# A minibinder against a Sphingopyxis DUF2513 protein

The starting design is a 68-residue minibinder that lays a helix and a short strand against a DUF2513 domain-containing protein from Sphingopyxis sp.

Target sequence: MKRDMDLLRKLLLAVEESPKAALQRMPAFEGFTEDIIAEHTRLAFDAGLLEGASLKLLKGPPQFANISLTWSGHEFLEKTRDPEIWEKTKTAAGKVGSFSLPLIMEVAAGYMKAKAAALGIPIL

Starting design: SDDDDDASFAWLFERLVEAYEEGDEDAELYASKRFKKAFKRIIRRFIKRFPEKKRRKYLEVLDKYLPD

Structure prediction before any mutation:
């Protein structure tokens, strides 16, 4: 199953939006099957962006509960929250042929700096 | 830490009961020691309200997938 970076970002945003410290179960999204969402949740756990409880099952997709963002997960969202920056980051990563997490983070940070400069905001 | 936590634990336990009934020998819950301890404590309290036969089955599910 090929990674969907938009789904990964959407998933982390949904976890961040939880009014509680942790999202109690894996969210559902229109247009995505449970299998696809579960695979991306597993990838986010493996990448250290999310943490919580996971249940491995013989039948069906893994189940997730008590899901929260890690420090790295928050950093990812901070860099990719702006839809304009996110679209530019995906385009640049696609041209390079890599969607590695370190590359995504660095490219997004670069577009953030460029946008701040264009608006006349001192560099953070 | 409220009713939402209890509902989430109940939901997760239902997944384990389904796995048990289907003979899933390899089902495994990955979580912190603290989470597993709280989960077991809450479920043990919750199942006390059921008849002995069903309560015994639910204890078997806990022993199988969350030993100790």
């Amino acid at each position: 199953m090929k990674r969907d970076m938009d789904l990964l970002r959407k998933l982390l945003l949904a976890v961040e939006e939880s009014p509680k410290a942790a999202l109690q179960r894996m969210p559902a999204f229109e247009g995505f099957t449970e299998d696809i969402i579960a695979e991306h949740t597993r990838l986010a756990f493996d990448a250290g962006l999310l943490e919580g409880a996971s249940l491995k099952l013989l039948k069906g997709p893994p189940q997730f509960a008590n899901i929260s963002l890690t420090w790295s997960g928050h950093e990812f969202l901070e860099k990719t929250r702006d839809p304009e920056i996110w679209e530019k980051t995906k385009t640049a990563a696609g041209k390079v042929g890599s969607f590695s997490l370190p590359l995504i983070m660095e490219v997004a940070a670069g577009y953030m700096k460029a946008k701040a400069a264009a608006l006349g905001i001192p560099i953070l | 830490s409220d009713d939402d936590d209890d509902a989430s634990f109940a939901w997760l336990f239902e997944r384990l009961v389904e796995a048990y009934e289907e003979g899933d020998e390899d089902a495994e819950l990955y979580a912190s020691k603290r989470f597993k301890k709280a989960f077991k404590r809450i479920i043990r309290r919750f199942i006390k309200r059921f008849p002995e036969k069903k309560r015994r089955k639910y204890l078997e599910v806990l022993d199988k997938y969350l030993p100790d």

Along the binder's first helix, D4 forms a salt bridge with target K20, S8 hydrogen-bonds to target Q24, and W11 rests against target R25 and Q63. Binder L12, L16 and L29 gather around target L55, while binder E28 and Y30 pair backbone to backbone with target K56 and S54. All structures and changes in binding described here come from computation, not experiment.

## The helices and the paired strand

What does F to I at position 35, in the binder's second helix, do? Predicted affinity is about the same, so the starting design remains the baseline, the best design so far on which each variant is built. F35 lies against target A53 and N66, whereas isoleucine touches target G52. The binder's first helix picks up contacts with target N66, which may compensate.

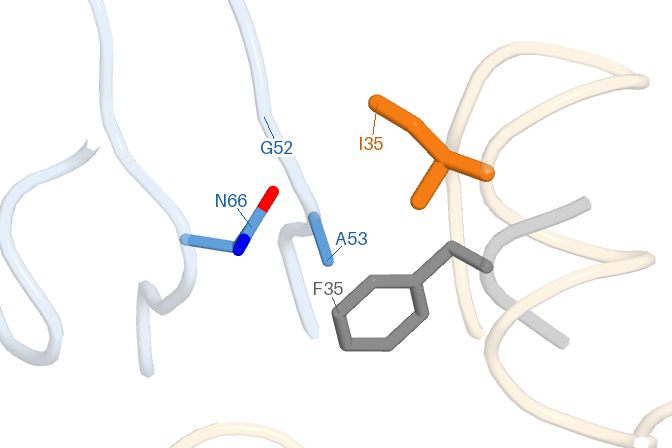
F to I at position 35, with the old side chain gray, the new one orange, and target G52, A53 and N66 blue. Each close-up shows one of several predicted models, with close polar atoms joined by dashes; the text goes by what most predictions agree on, which may be fewer bonds.

How do L to A at position 16 and E to I at position 28 fare together? The variant is expected to be a stronger binder and becomes the baseline. In the first helix, alanine still reaches target L55. On the strand, isoleucine keeps the backbone bond to target K56 and adds packing, plausibly against the lysine's hydrocarbon stem. Binder F9 and L12 also gain contact with target A53 as binder A31 and F35 lose it. Neither substitution can be credited alone.

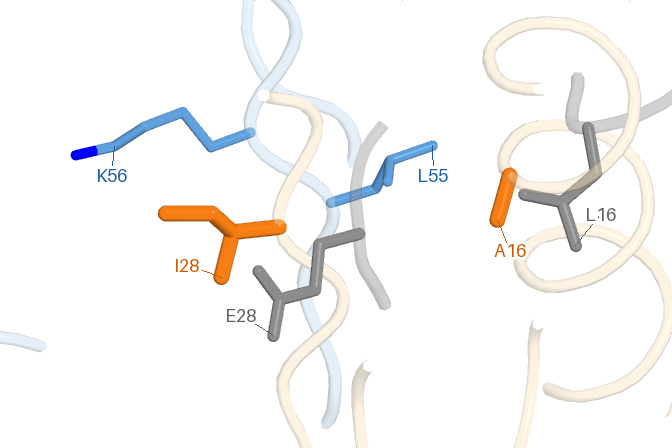
L to A at position 16 and E to I at position 28, beside target L55 and K56.

What follows from F to N at position 9, in the first helix? This substitution is predicted to impair binding and is not kept. The ring covers target A53 and N66, while asparagine offers only a hydrogen bond to the latter. That bond probably cannot repay the loss of nonpolar contact.

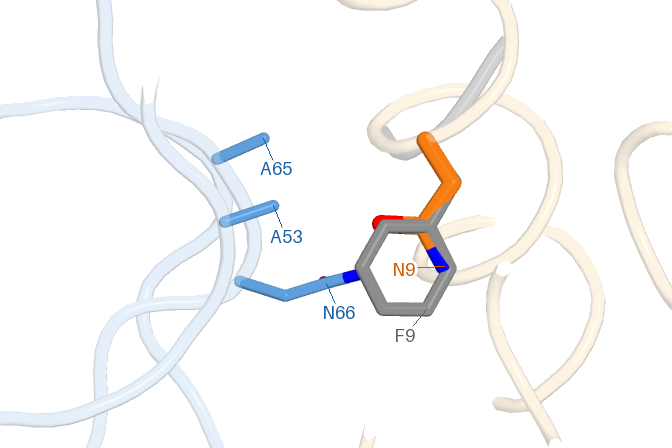
F to N at position 9, near target A53, A65 and N66.

## The tip of the first helix

What is the effect of D to Y at position 4? Predicted affinity is far lower, and the baseline stands. Tyrosine still touches target K20 and Q24 and bonds to the backbone of target A22, but gives up the salt bridge to that lysine and the hydrogen bond to that glutamine. Farther away, binder I28 and L29 lose their hold on target K56 and L55. The negative charge may help position the whole binder.

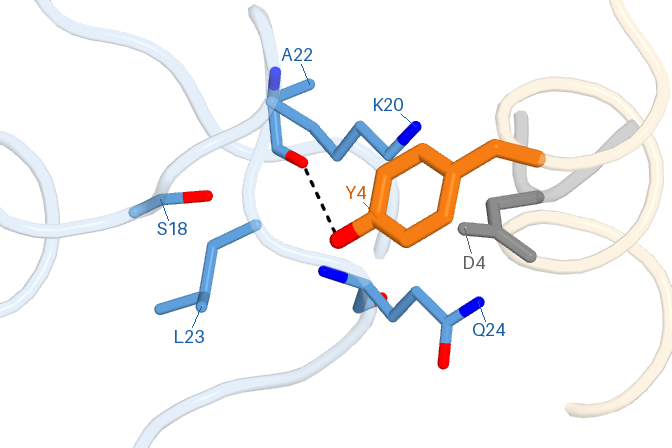
D to Y at position 4, with target K20, A22 and Q24.

And D to F at position 5, next door? The predicted effect is positive, and the substitution joins the baseline. Aspartate only grazes target A22 and N66. Phenylalanine settles against both, and its backbone and binder S8 each gain a hydrogen bond to target N66. The ring seems to cover a loop surface that the small, charged side chain leaves underused.

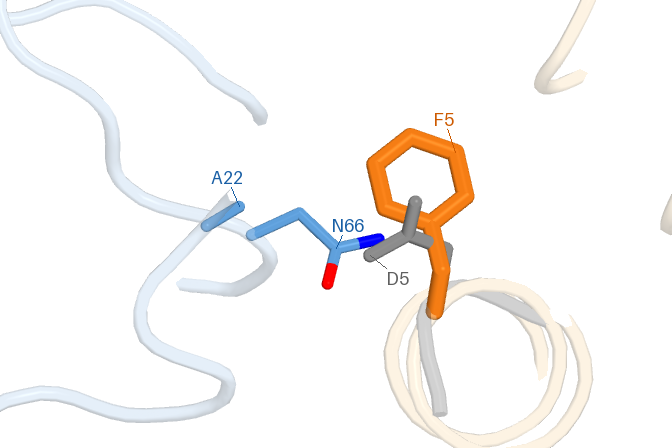
D to F at position 5, against target A22 and N66.

## The central patch and its rim

What happens with A to V at position 31 and R to E at position 34? The variant scores far below the baseline and is dropped. Binder A31, on the strand, only brushes target G52 and A53, while R34, in the binder's second helix, forms a salt bridge with target E51. The variant has no reliable modelled position, so its contacts are unknown. Repulsion between glutamates is plausible, as is crowding by valine.

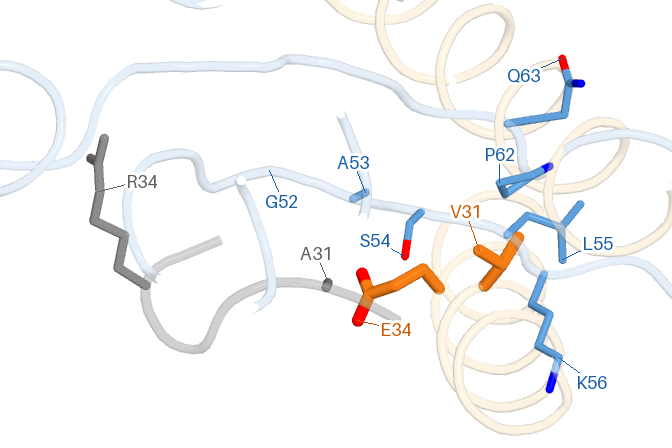
A to V at position 31 and R to E at position 34, laid onto the baseline pose near target G52, A53 and S54.

How does the design respond to F to Y at position 5 with L to E at position 12? It is expected to be a much weaker binder, so neither is kept. Binder F5 lies on target A22 and N66, and binder L12 nestles among target A53, S54, L55, Q63, F64 and A65. The variant cannot be placed with confidence. Burying a charge in that patch is probably costly, though tyrosine's added hydroxyl may also matter.

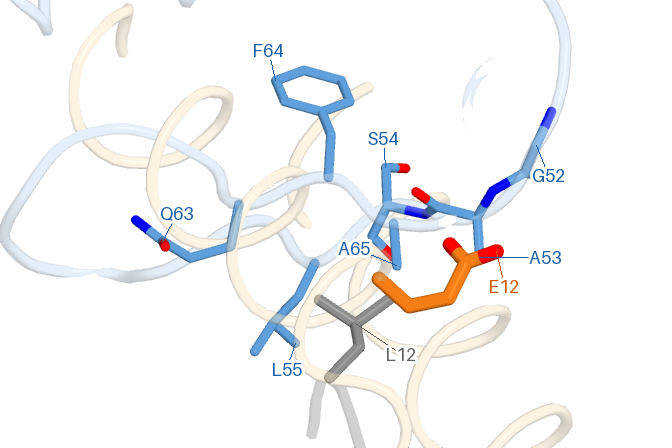
L to E at position 12, overlaid on the baseline pose among target A53, L55, Q63 and A65.

What about L to Y at position 12 with S to T at position 32? The predicted effect is strongly negative, leaving the baseline unchanged. Leucine fills the central patch, and S32, in a binder loop, hydrogen-bonds to the backbone of target G52 through both backbone and side chain. No dependable arrangement emerges for the variant. Either the ring or threonine's extra methyl group could disturb a close fit.

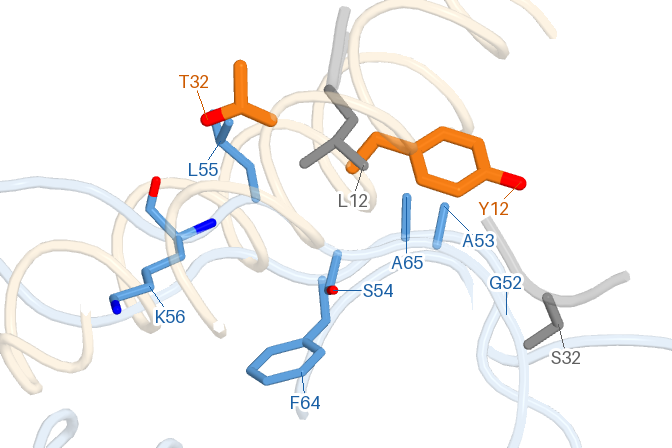
L to Y at position 12 and S to T at position 32, laid onto the baseline pose by target G52, A53, L55 and A65.

What does F to N at position 9 do now that the binder carries F5? Predicted affinity is much lower, and F9 stays. Packing against target A53 and N66 again gives way to a hydrogen bond. Binder F5 also loses its contact with target A22 and its bond to target N66, suggesting that the two rings, a helical turn apart, support each other.

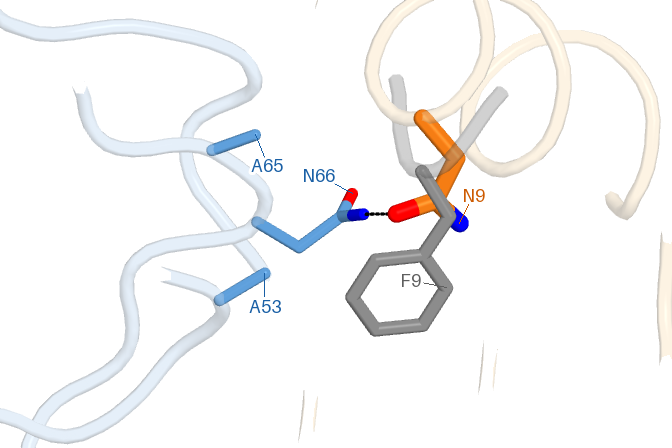
F to N at position 9, facing target A53, A65 and N66.

How does F to Y at position 35 turn out? It scores below the baseline and is set aside. Phenylalanine by now rests on target E51 and G52, whereas tyrosine meets target A53 and bonds to the backbone of target S54. The binder shifts, and its F5 and S8 lose their bonds to target N66. Satisfying the hydroxyl may come at the first helix's expense.

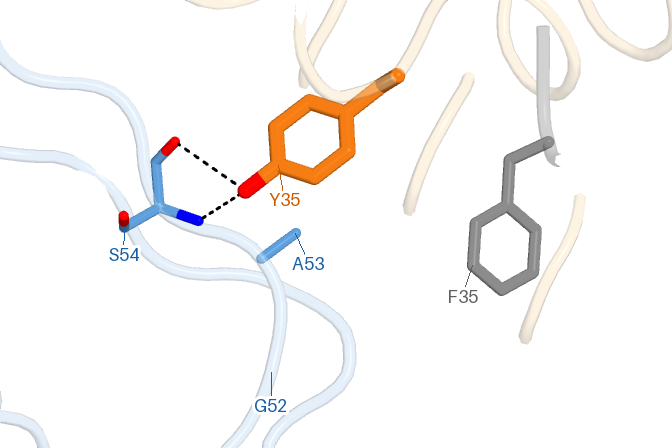
F to Y at position 35, with the old binder laid onto the new pose near target G52, A53 and S54.

What comes of D to H at position 4 with A to L at position 19? The pair is predicted to impair binding severely and is discarded. In the baseline, binder D4 engages target K20 and Q24, while binder A19, farther along the helix, skims target L57. The variant's placement is uncertain. Losing the negative charge would echo the tyrosine result at position 4, but leucine's bulk could contribute.

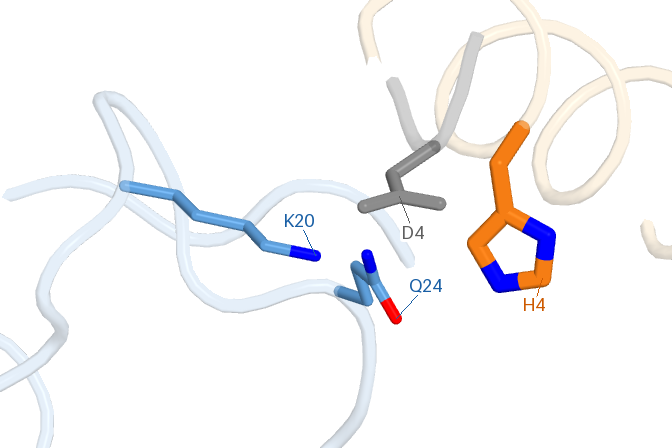
D to H at position 4, overlaid on the baseline pose beside target K20 and Q24.

What if L to Y at position 12 is paired with S to H at position 32? This variant scores far below the baseline, which is retained. No trustworthy pose shows what replaces leucine's central packing or serine's bonds to target G52. Both new side chains are larger, so crowding is possible at either site.

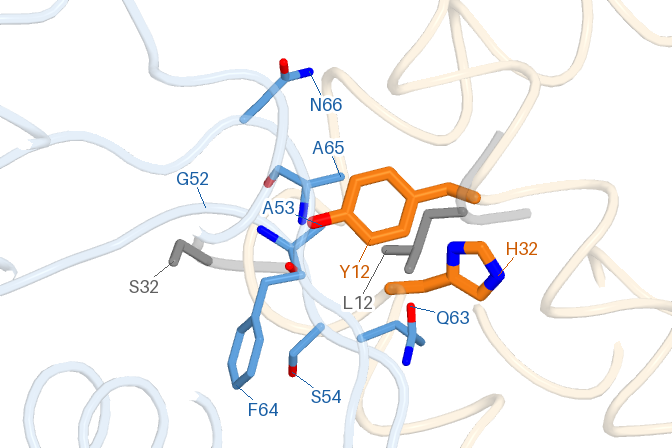
L to Y at position 12 and S to H at position 32, laid onto the baseline pose near target G52, A53, Q63 and A65.

## In and around the strand contacts

Does V to L at position 61 make a difference? The predicted effect is neutral, and the baseline keeps valine. Neither side chain makes lasting contact with the target from this spot in the binder's third helix, which probably explains the indifference.

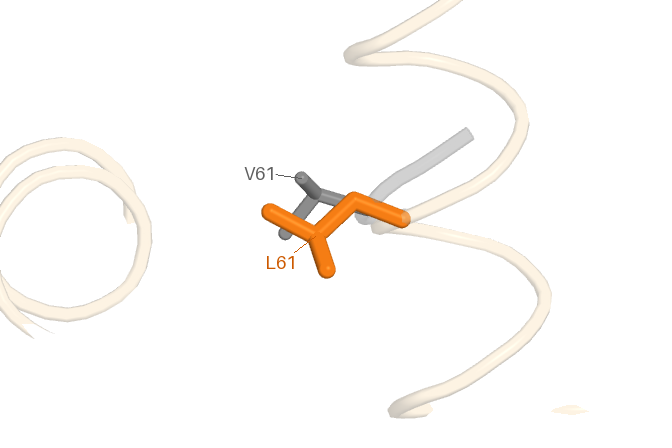
V to L at position 61, with no target residue close enough to draw.

What does S to A at position 32 do alone? The variant is expected to be a far weaker binder and is not adopted. Alanine lacks the hydroxyl that bonds to the backbone of target G52, and no convincing pose is found. Since alanine is smaller than serine, bulk cannot explain this result, and the hydroxyl itself probably matters.

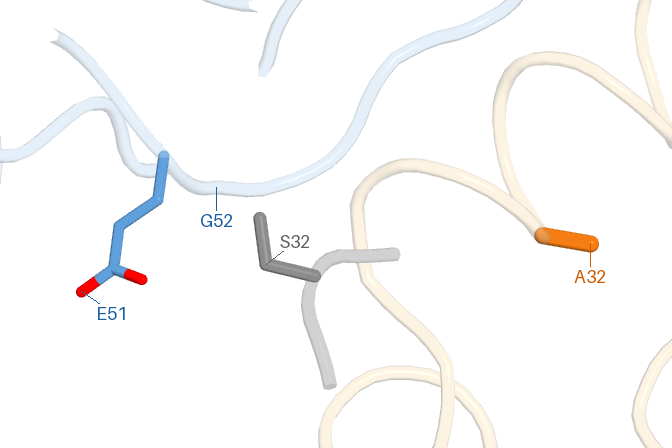
S to A at position 32, overlaid on the baseline pose by target E51 and G52.

And A to G at position 31? Predicted affinity is much lower, so alanine stays. Its light touch on target G52 and A53 shrinks to G52 alone, too little to explain the result. However, binder S32 loses its bonds to target G52, and binder F35 leaves target E51. Glycine's flexibility may loosen the neighboring loop.

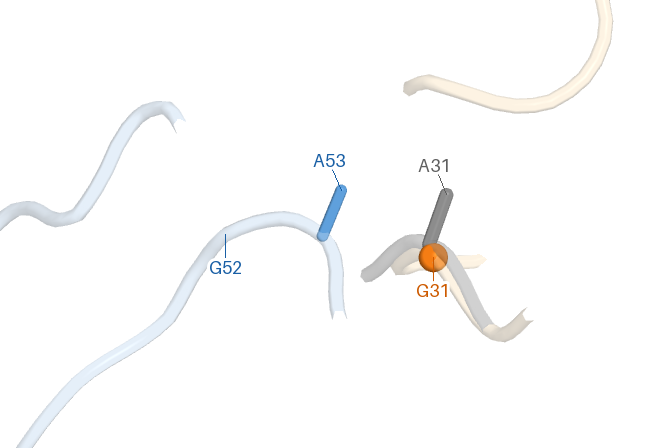
A to G at position 31, next to target G52 and A53.

How do W to Y at position 11 and L to Y at position 12 perform? Their predicted effect is strongly negative, and neither is carried forward. Tryptophan lies against target R25 and Q63, beside leucine's central patch, but the variant cannot be reliably positioned. Every variant with tyrosine at position 12 fares badly, which suggests a poor fit, though none isolates it.

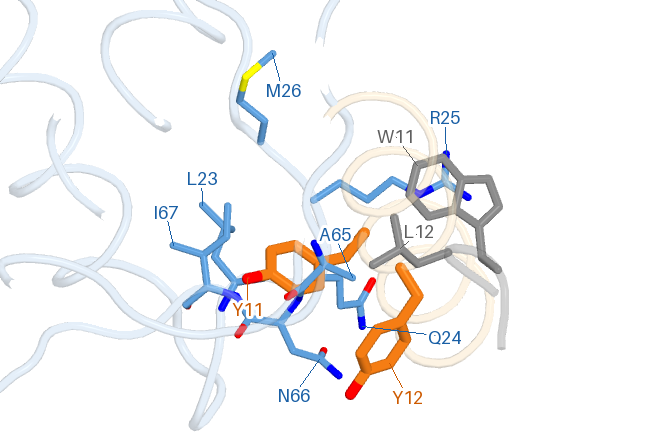
W to Y at position 11 and L to Y at position 12, laid onto the baseline pose near target Q24, R25, A65 and N66.

## The whole interface

The best design carries D to F at position 5, L to A at position 16 and E to I at position 28. Its predicted affinity is higher than the starting design's, and its interface is modelled with confidence.

Final design: SDDDFDASFAWLFERAVEAYEEGDEDAILYASKRFKKAFKRIIRRFIKRFPEKKRRKYLEVLDKYLPD

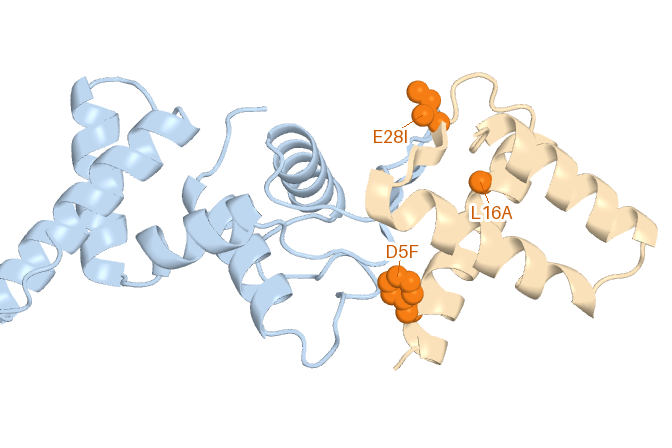
The final complex, with the target pale blue, the binder pale orange, and side chains that differ from the start as orange spheres.

In the binder's first helix, the predictions favor aspartate at position 4, facing target K20, and phenylalanines at 5 and 9, covering target A22, A53 and N66. Paired substitutions suggest keeping leucine at 12 in the central patch and, more tentatively, arginine at 34 opposite target E51. Alanine at 16 and isoleucine at 28 are favored together, beside target L55 and K56. Where the binder's strand ends, alanine at 31 and serine at 32 appear to secure the bonds to target G52.

The predictions argue against removing the charge at position 4, placing a small polar residue at 9, or using glycine at 31, alanine at 32 or tyrosine at 35. Charge or extra bulk at 12 is probably best avoided too. At positions 4, 9 and 35, a new hydrogen bond does not appear to make up for the contacts lost with it.